# Substitutions in a nanobody modelled against methionine-R-sulfoxide reductase

The target was a vertebrate peptide-methionine (R)-S-oxide reductase, an enzyme that repairs oxidized methionine in proteins. The site consisted mostly of loops, bordered by a few strand residues, and the binder was a nanobody (VHH).

Target sequence: MSLTRYDESADWQKKLTPEQYVVTREKGTEVPFSGIYLNHNEVGMYHCVCCDAPLFSSESKFDAGTGWPSFSEAHGTWERDESNAGVVRRPDNSLGSTGTEVICRQCDAHLGHVFDDGPDPSGQRFCINSTALKFKPREN

Starting nanobody: EVQLVESGGGVVQPGGSLRLSCVASRINFRLRYMAWYRQTPGNQRDWLATILLDGTTKYADSVKGRFTVSRDNAKNTVYLQMNSLRPEDTALYYCRDIKYSYWGQGTLVTVSS

All structures and binding outcomes here were predicted, with no experimental affinity data behind them. Numbering runs sequentially along each chain and follows no antibody scheme. Substitutions always refer to the binder, and each trial was built on and compared with the current lead, initially the starting design.

In the starting model, binder Y33 and I98 rested on target P32 and W68, while binder W47, T50 and K58 gathered around target F33. CDR3 also reached target L95, F115, D117 and R125.

## Trial 1: R30I + R32E + K58H + K99L

The variant scored far below the starting design and could not be placed reliably. Binder K58 (CDR2) had lain against target F33, and K99 (CDR3) against target T29 and W68. Neither CDR1 arginine had made a steady contact, but the set removed considerable positive charge, which may have mattered.

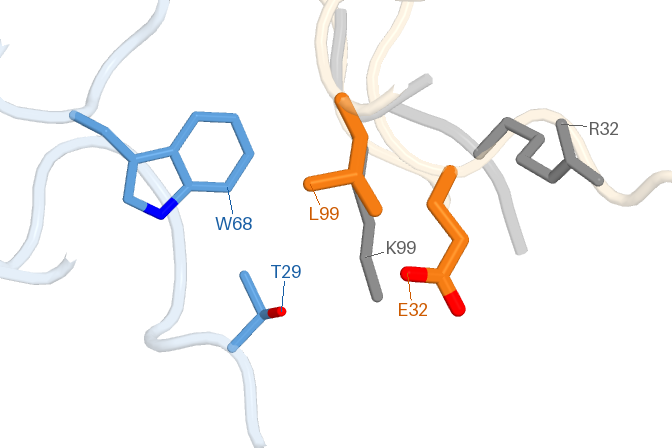
K99L and R32E with target T29 and W68, showing old side chains in gray, new ones in orange and target residues in blue. These views use one predicted model apiece and draw its polar contacts as dashes; a bond that most other predictions lack is treated as absent in the text.

## Trial 2: Y33V + T50N + K58V + R96H

Predicted binding was greatly reduced, and no dependable complex emerged. Valine offered much less surface than the CDR1 tyrosine that had covered target P32 and W68. Histidine was unlikely to reproduce the CDR3 arginine's salt bridge to target D117, and both CDR2 substitutions altered contacts with target F33.

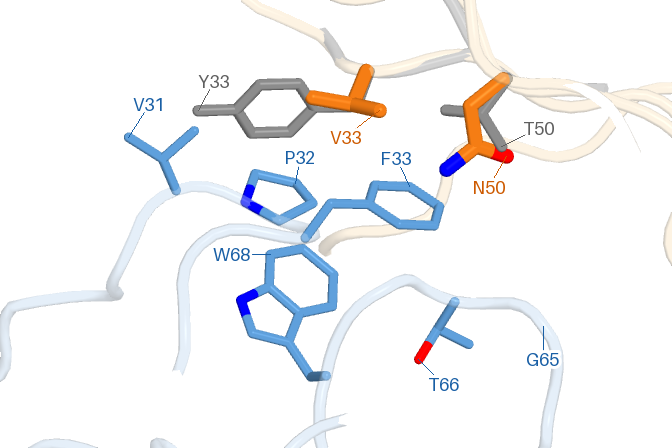
T50N and Y33V, superposed on the lead's pose, with target P32, F33 and W68.

## Trial 3: Y33F + K58H + Y100F

This set underperformed heavily in silico, leaving the pose uncertain. The rings that had met target P32 and W68 (binder position 33) and target L95 (binder position 100) lost only their hydroxyls, while histidine replaced the lysine beside target F33. The earlier contacts did not explain so large a loss.

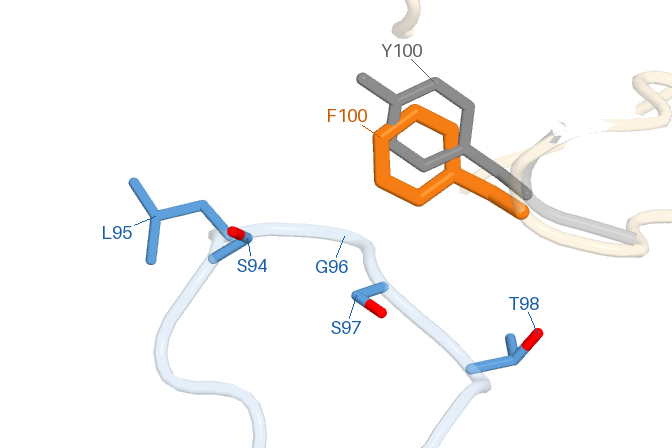
Y100F with target L95, S97 and T98.

## Trial 4: K58P + R96P + I98V + Y102K

The design was far inferior by the score and lacked a trustworthy pose. Prolines may have distorted CDR2 and CDR3, and R96P removed the charge paired with target D117. I98V shortened a side chain touching target P32, T66 and W68, while Y102K removed a ring that had leaned on target T98.

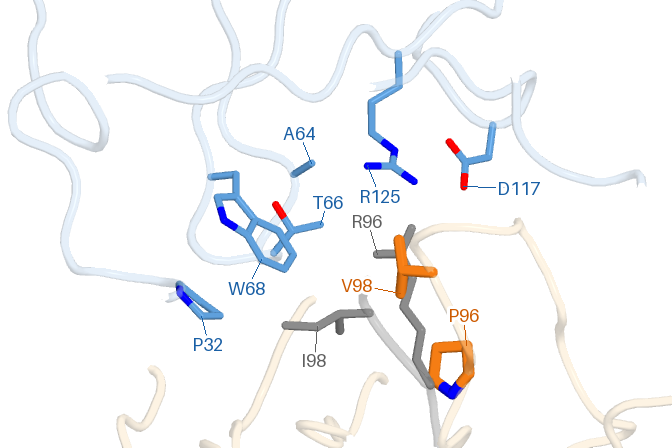
I98V and R96P, superposed on the lead's pose, with target P32, W68 and D117.

## Trial 5: L52V + K58L + Y100K + S101R

Predicted binding fell sharply, with no well-defined complex. Binder S101 had hydrogen-bonded to target D117 and R125, so arginine there risked crowding and repulsion from the latter. Y100K put a charge where a ring had met target L95, and the CDR2 changes altered packing against target P32 and F33.

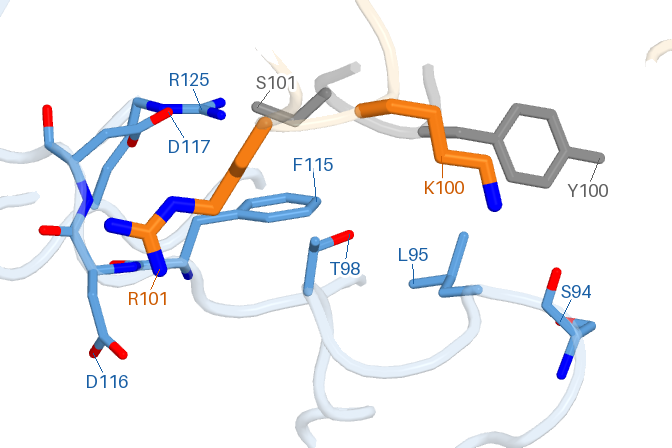
S101R and Y100K, superposed on the lead's pose, with target L95, D117 and R125.

## Trial 6: N28I + K99L + Y100F

The variant outperformed the starting design in silico and became the current lead. Binder L99 retained target W68 but not T29. Binder F100 lost the backbone hydrogen bond to target T98 but spread across target L95, S97, T98 and G99.

In CDR1, the previously unengaged position 28 now grazed target L95. Binder R32 gained hydrogen bonds to target S97 and the L95 backbone, while framework Y37 lost its bond to target A64. Greasier side chains plausibly suited these exposed nonpolar residues, although K99L and Y100F had each appeared in a much poorer combination.

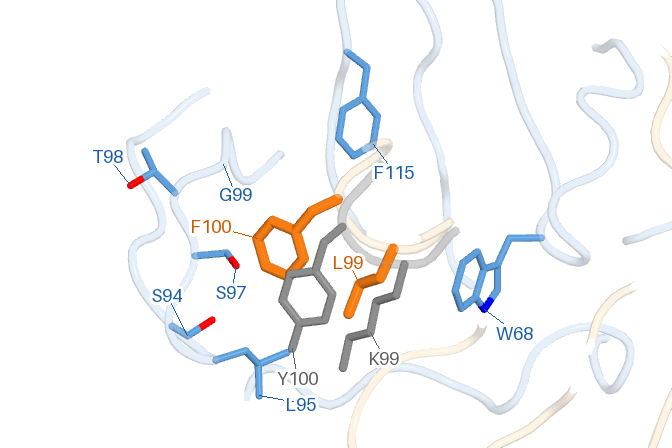
Y100F and K99L with target W68, L95, S97 and T98.

## Trial 7: Y33R + L52W + F100I

This combination scored well below the current lead, a large drop that left its position unresolved. Arginine brought charge to the nonpolar patch at target P32 and W68, and tryptophan may have been too bulky beside that proline. Isoleucine lacked the flat face that binder F100 had presented to the target L95 loop.

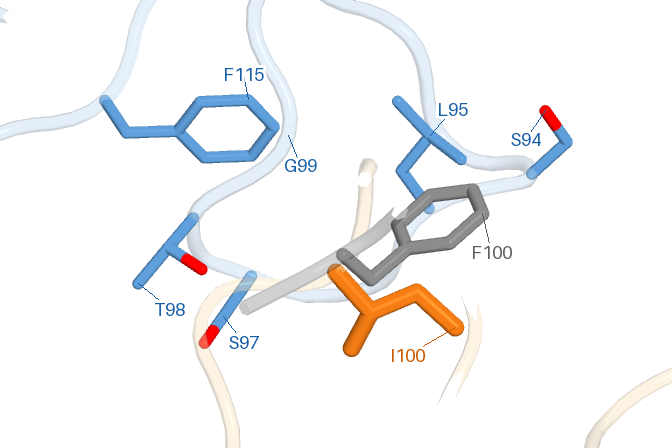
F100I with target L95, S97, T98 and G99.

## Trial 8: T50V + L53P + K58H + I98L

Predicted binding was greatly improved, and the variant became the current lead. In CDR2, position 50 moved its contact from target F33 to P32 and position 58 from target F33 to V31, while P53 stayed off the interface. Binder L98 touched target P32, which I98 no longer reached in the previous lead, as well as T66 and W68. Better nonpolar fit around that proline was a plausible contributor.

Binder R96 left target D117 and the like-charged R125, and now bonded to the backbone of target A64 and G65. Framework W47 lost target G65, but CDR1 gained contacts with target L95 and G96.

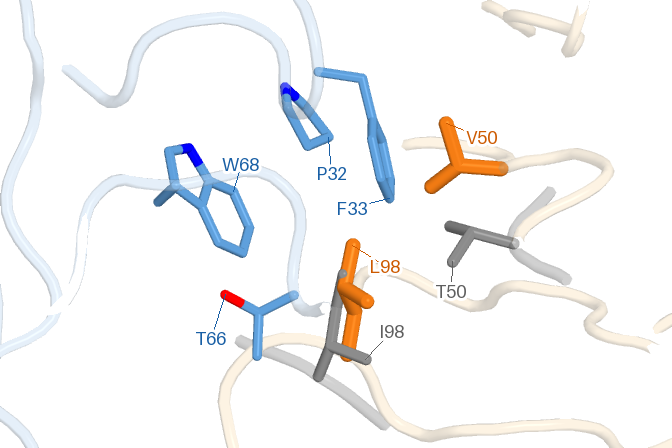
I98L and T50V with target P32, F33, T66 and W68.

## Trial 9: R32F + R96L + L98D + F100Y

The variant was markedly inferior by the score, with no credible placement. Neither replacement for arginine could supply side-chain hydrogen bonds, which had reached the target L95 and G65 loops. L98D put a carboxylate against target P32 and W68, and F100Y added a hydroxyl near target F115.

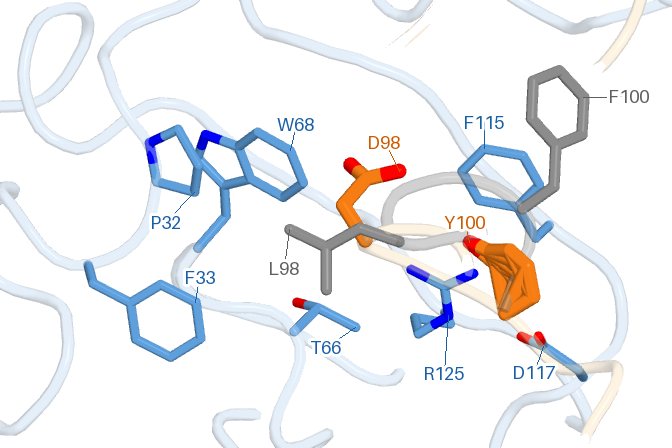
F100Y and L98D, superposed on the lead's pose, with target P32, W68 and F115.

## Trial 10: I28L + Y33N + R96K

A steep fall in predicted binding followed, and the pose became unreliable. Y33N removed the ring spanning target T29, P32 and W68. Lysine kept the charge at position 96 but perhaps could not bridge the target A64 and G65 backbone as arginine had. I28L reshaped a contact with target G96.

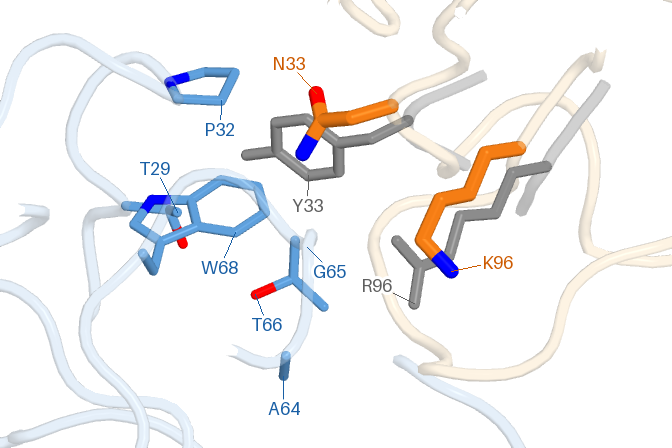
R96K and Y33N with target P32, A64, G65 and W68.

## Trial 11: I28H + H58W + L98T + L99Q

Predicted binding was essentially unchanged, and the current lead was retained. Binder H28 hydrogen-bonded to the target G96 backbone, and W58 extended from target V31 to F33 and S34. Binder T98 gave up target P32 but bonded to the T66 backbone. Binder Q99 kept target W68, F115 and the backbone bond to R125 while losing L95 and C127. Binder R32 also lost its bonds to the target backbone, so gains and losses may have cancelled.

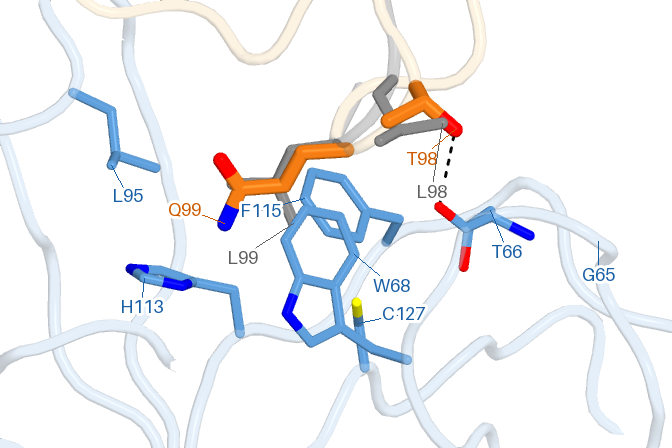
L99Q and L98T with target T66, W68, F115 and C127.

## Trial 12: L52S + R96K + L98R + L99F

In silico, this set underperformed by a wide margin and gave no settled pose. L98R brought a long, charged side chain to target P32 and W68, and L99F may have overfilled the space among target W68, F115 and C127. The other substitutions shortened the side chains meeting target P32 and the G65 loop.

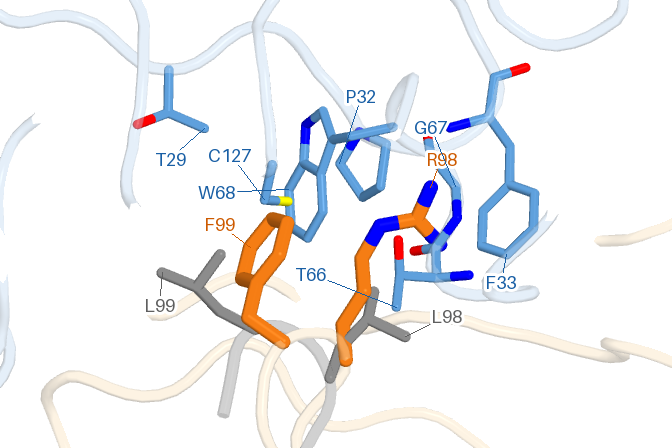
L99F and L98R, superposed on the lead's pose, with target P32, W68 and C127.

## Trial 13: Y33M + L52R + L98P + F100W

The design scored far below the current lead and could not be positioned with confidence. Target P32 had been contacted by binder Y33, L52 and L98, which respectively lost a ring, gained a charge and acquired a constrained backbone. Tryptophan may also have crowded target L95 and F115.

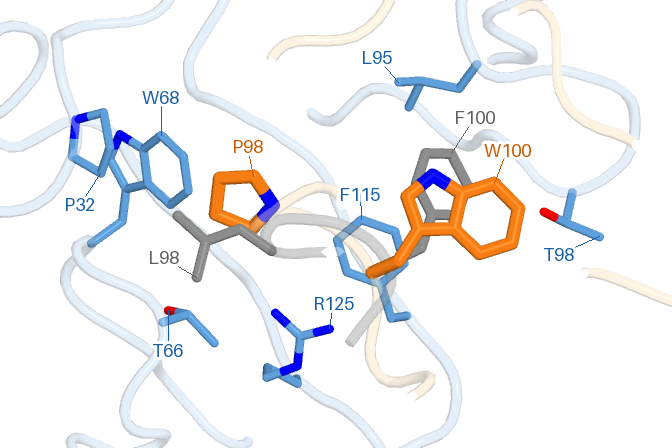
F100W and L98P with target P32, W68, L95 and F115.

## Trial 14: R32S + H58K + L98M + L99G

Predicted binding was severely reduced, and the binding mode was unclear. Glycine removed the side chain nestled among target W68, L95, F115 and C127, while serine was probably too short to replace arginine's bonds to the target L95 loop. The remaining changes put flexible chains beside target V31 and P32.

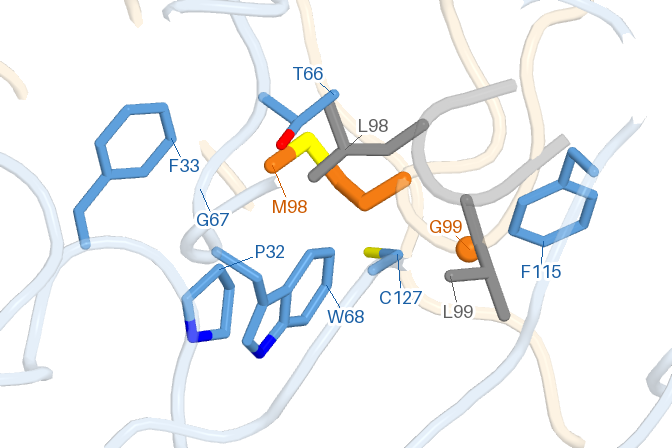
L98M and L99G with target P32, W68, F115 and C127.

## Trial 15: L31F + V50P + R96Q

The variant was inferior by the score, though it kept a defined pose. Binder F31 added target G96 to its L95 contact, and P50 added target F33 to P32. Binder H58 shifted from target V31 toward P32 and F33. However, binder Q96 only brushed target G65 and T66, without arginine's hydrogen bonds, and L98 lost target T66. Weaker anchoring on that loop may have outweighed the added packing.

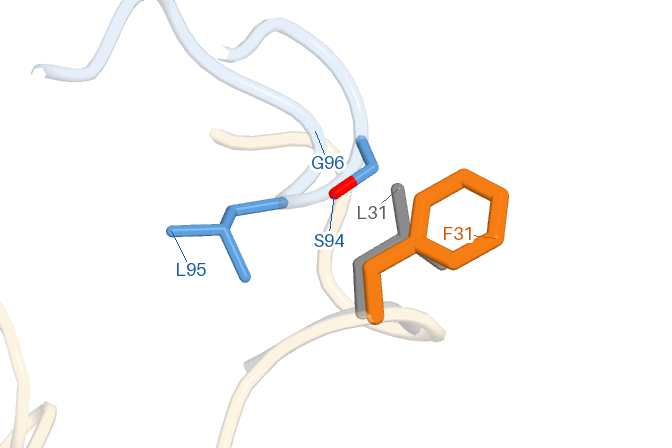
L31F with target S94, L95 and G96.

## Trial 16: Y33V + L98Y + F100D

This combination underperformed badly in silico, with no reliable complex. Valine shrank the contact surface offered to target P32 and W68, while tyrosine at position 98 may have crowded them. Aspartate put a charge where binder F100 had rested on target L95 and F115.

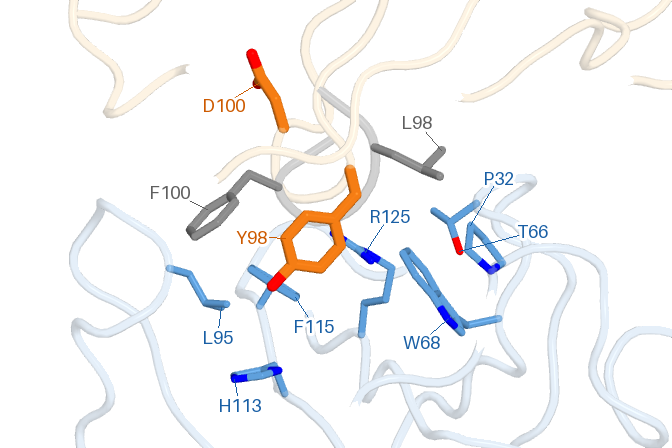
L98Y and F100D, superposed on the lead's pose, with target W68, L95 and F115.

## Trial 17: R32S + L52F + L98V + L99F

The variant fell far below the current lead in score, and its pose was indeterminate. R32S again removed the arginine bonded to the target L95 loop. Three leucines that had fitted around target P32 and W68 became larger or shorter, so hydrophobicity alone was apparently insufficient.

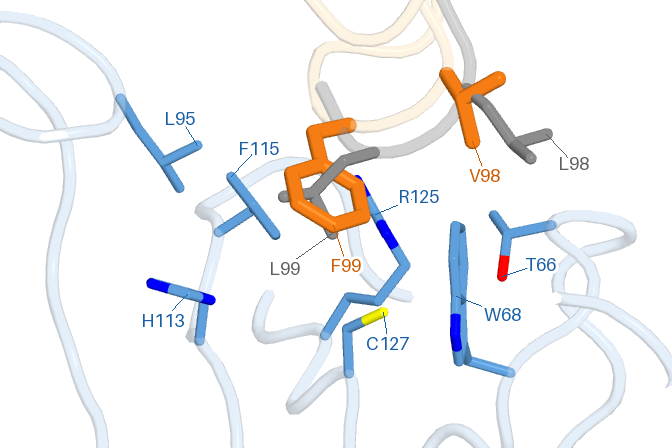
L99F and L98V with target T66, W68, F115 and C127.

## Trial 18: F29L + R30I + Y33F + L52T

This design was superior by the score and became the current lead. Binder positions 29 and 30 remained off the interface. Binder F33 kept the tyrosine's contacts with target T29, P32 and W68, suggesting that the hydroxyl was dispensable here. Binder T52 only skimmed target V31 and P32, where leucine had pressed on the proline.

Binder H58 gained packing and a hydrogen bond to the backbone at target F33, and L99 reached target H113. Binder I28 and R32 lost target G96, and R96 lost target A64. The gain could not be assigned to any single substitution.

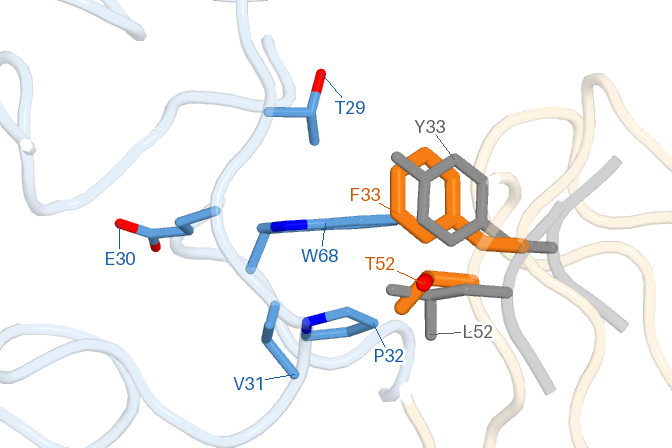
Y33F and L52T with target T29, V31, P32 and W68.

## Final design and what the predictions favored

The trial 18 design was the best overall, with a confidently modelled interface and predicted binding far above the start. It carried the substitutions of trials 6, 8 and 18.

Final nanobody: EVQLVESGGGVVQPGGSLRLSCVASRIILILRFMAWYRQTPGNQRDWLAVITPDGTTHYADSVKGRFTVSRDNAKNTVYLQMNSLRPEDTALYYCRDLLFSYWGQGTLVTVSS

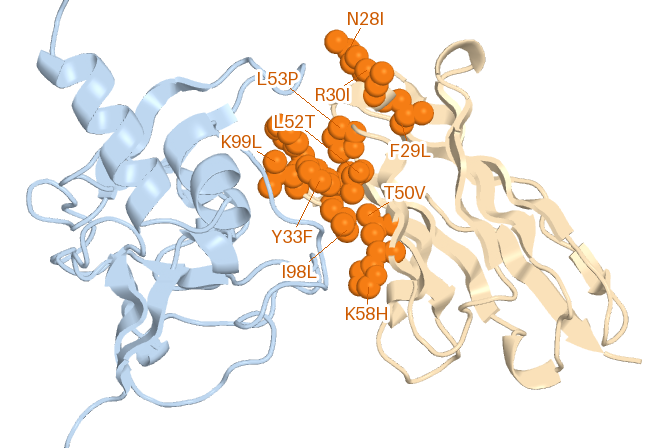
The final complex, with the target in pale blue, the binder in pale orange and side chains differing from the start as orange spheres.

Because no substitution was tested alone, these preferences are inferences. Context mattered: all three substitutions of trial 3 scored very poorly together, yet all appeared in the final design.

The predictions favored nonpolar cover of target P32 and W68, supplied by an aromatic ring at binder position 33, valine at 50 and leucine at 98. Binder L99 fitted among target W68, H113, F115 and C127, while F100 and L31 met target L95. Framework W47 and CDR2 H58 lay against target F33. Threonine at 98 and glutamine at 99 were tolerated together in one combination.

Around this core, the models favored arginine at binder positions 32 and 96, hydrogen-bonding to the target L95 and G65 loops, with framework Y37 also bonding to target G65. The initial salt bridge to target D117 was not needed. The predictions argued against replacing either arginine, removing the ring at 33 or 100, introducing charge at 33, 98 or 100, and placing aromatic bulk at 52, 98 or 99.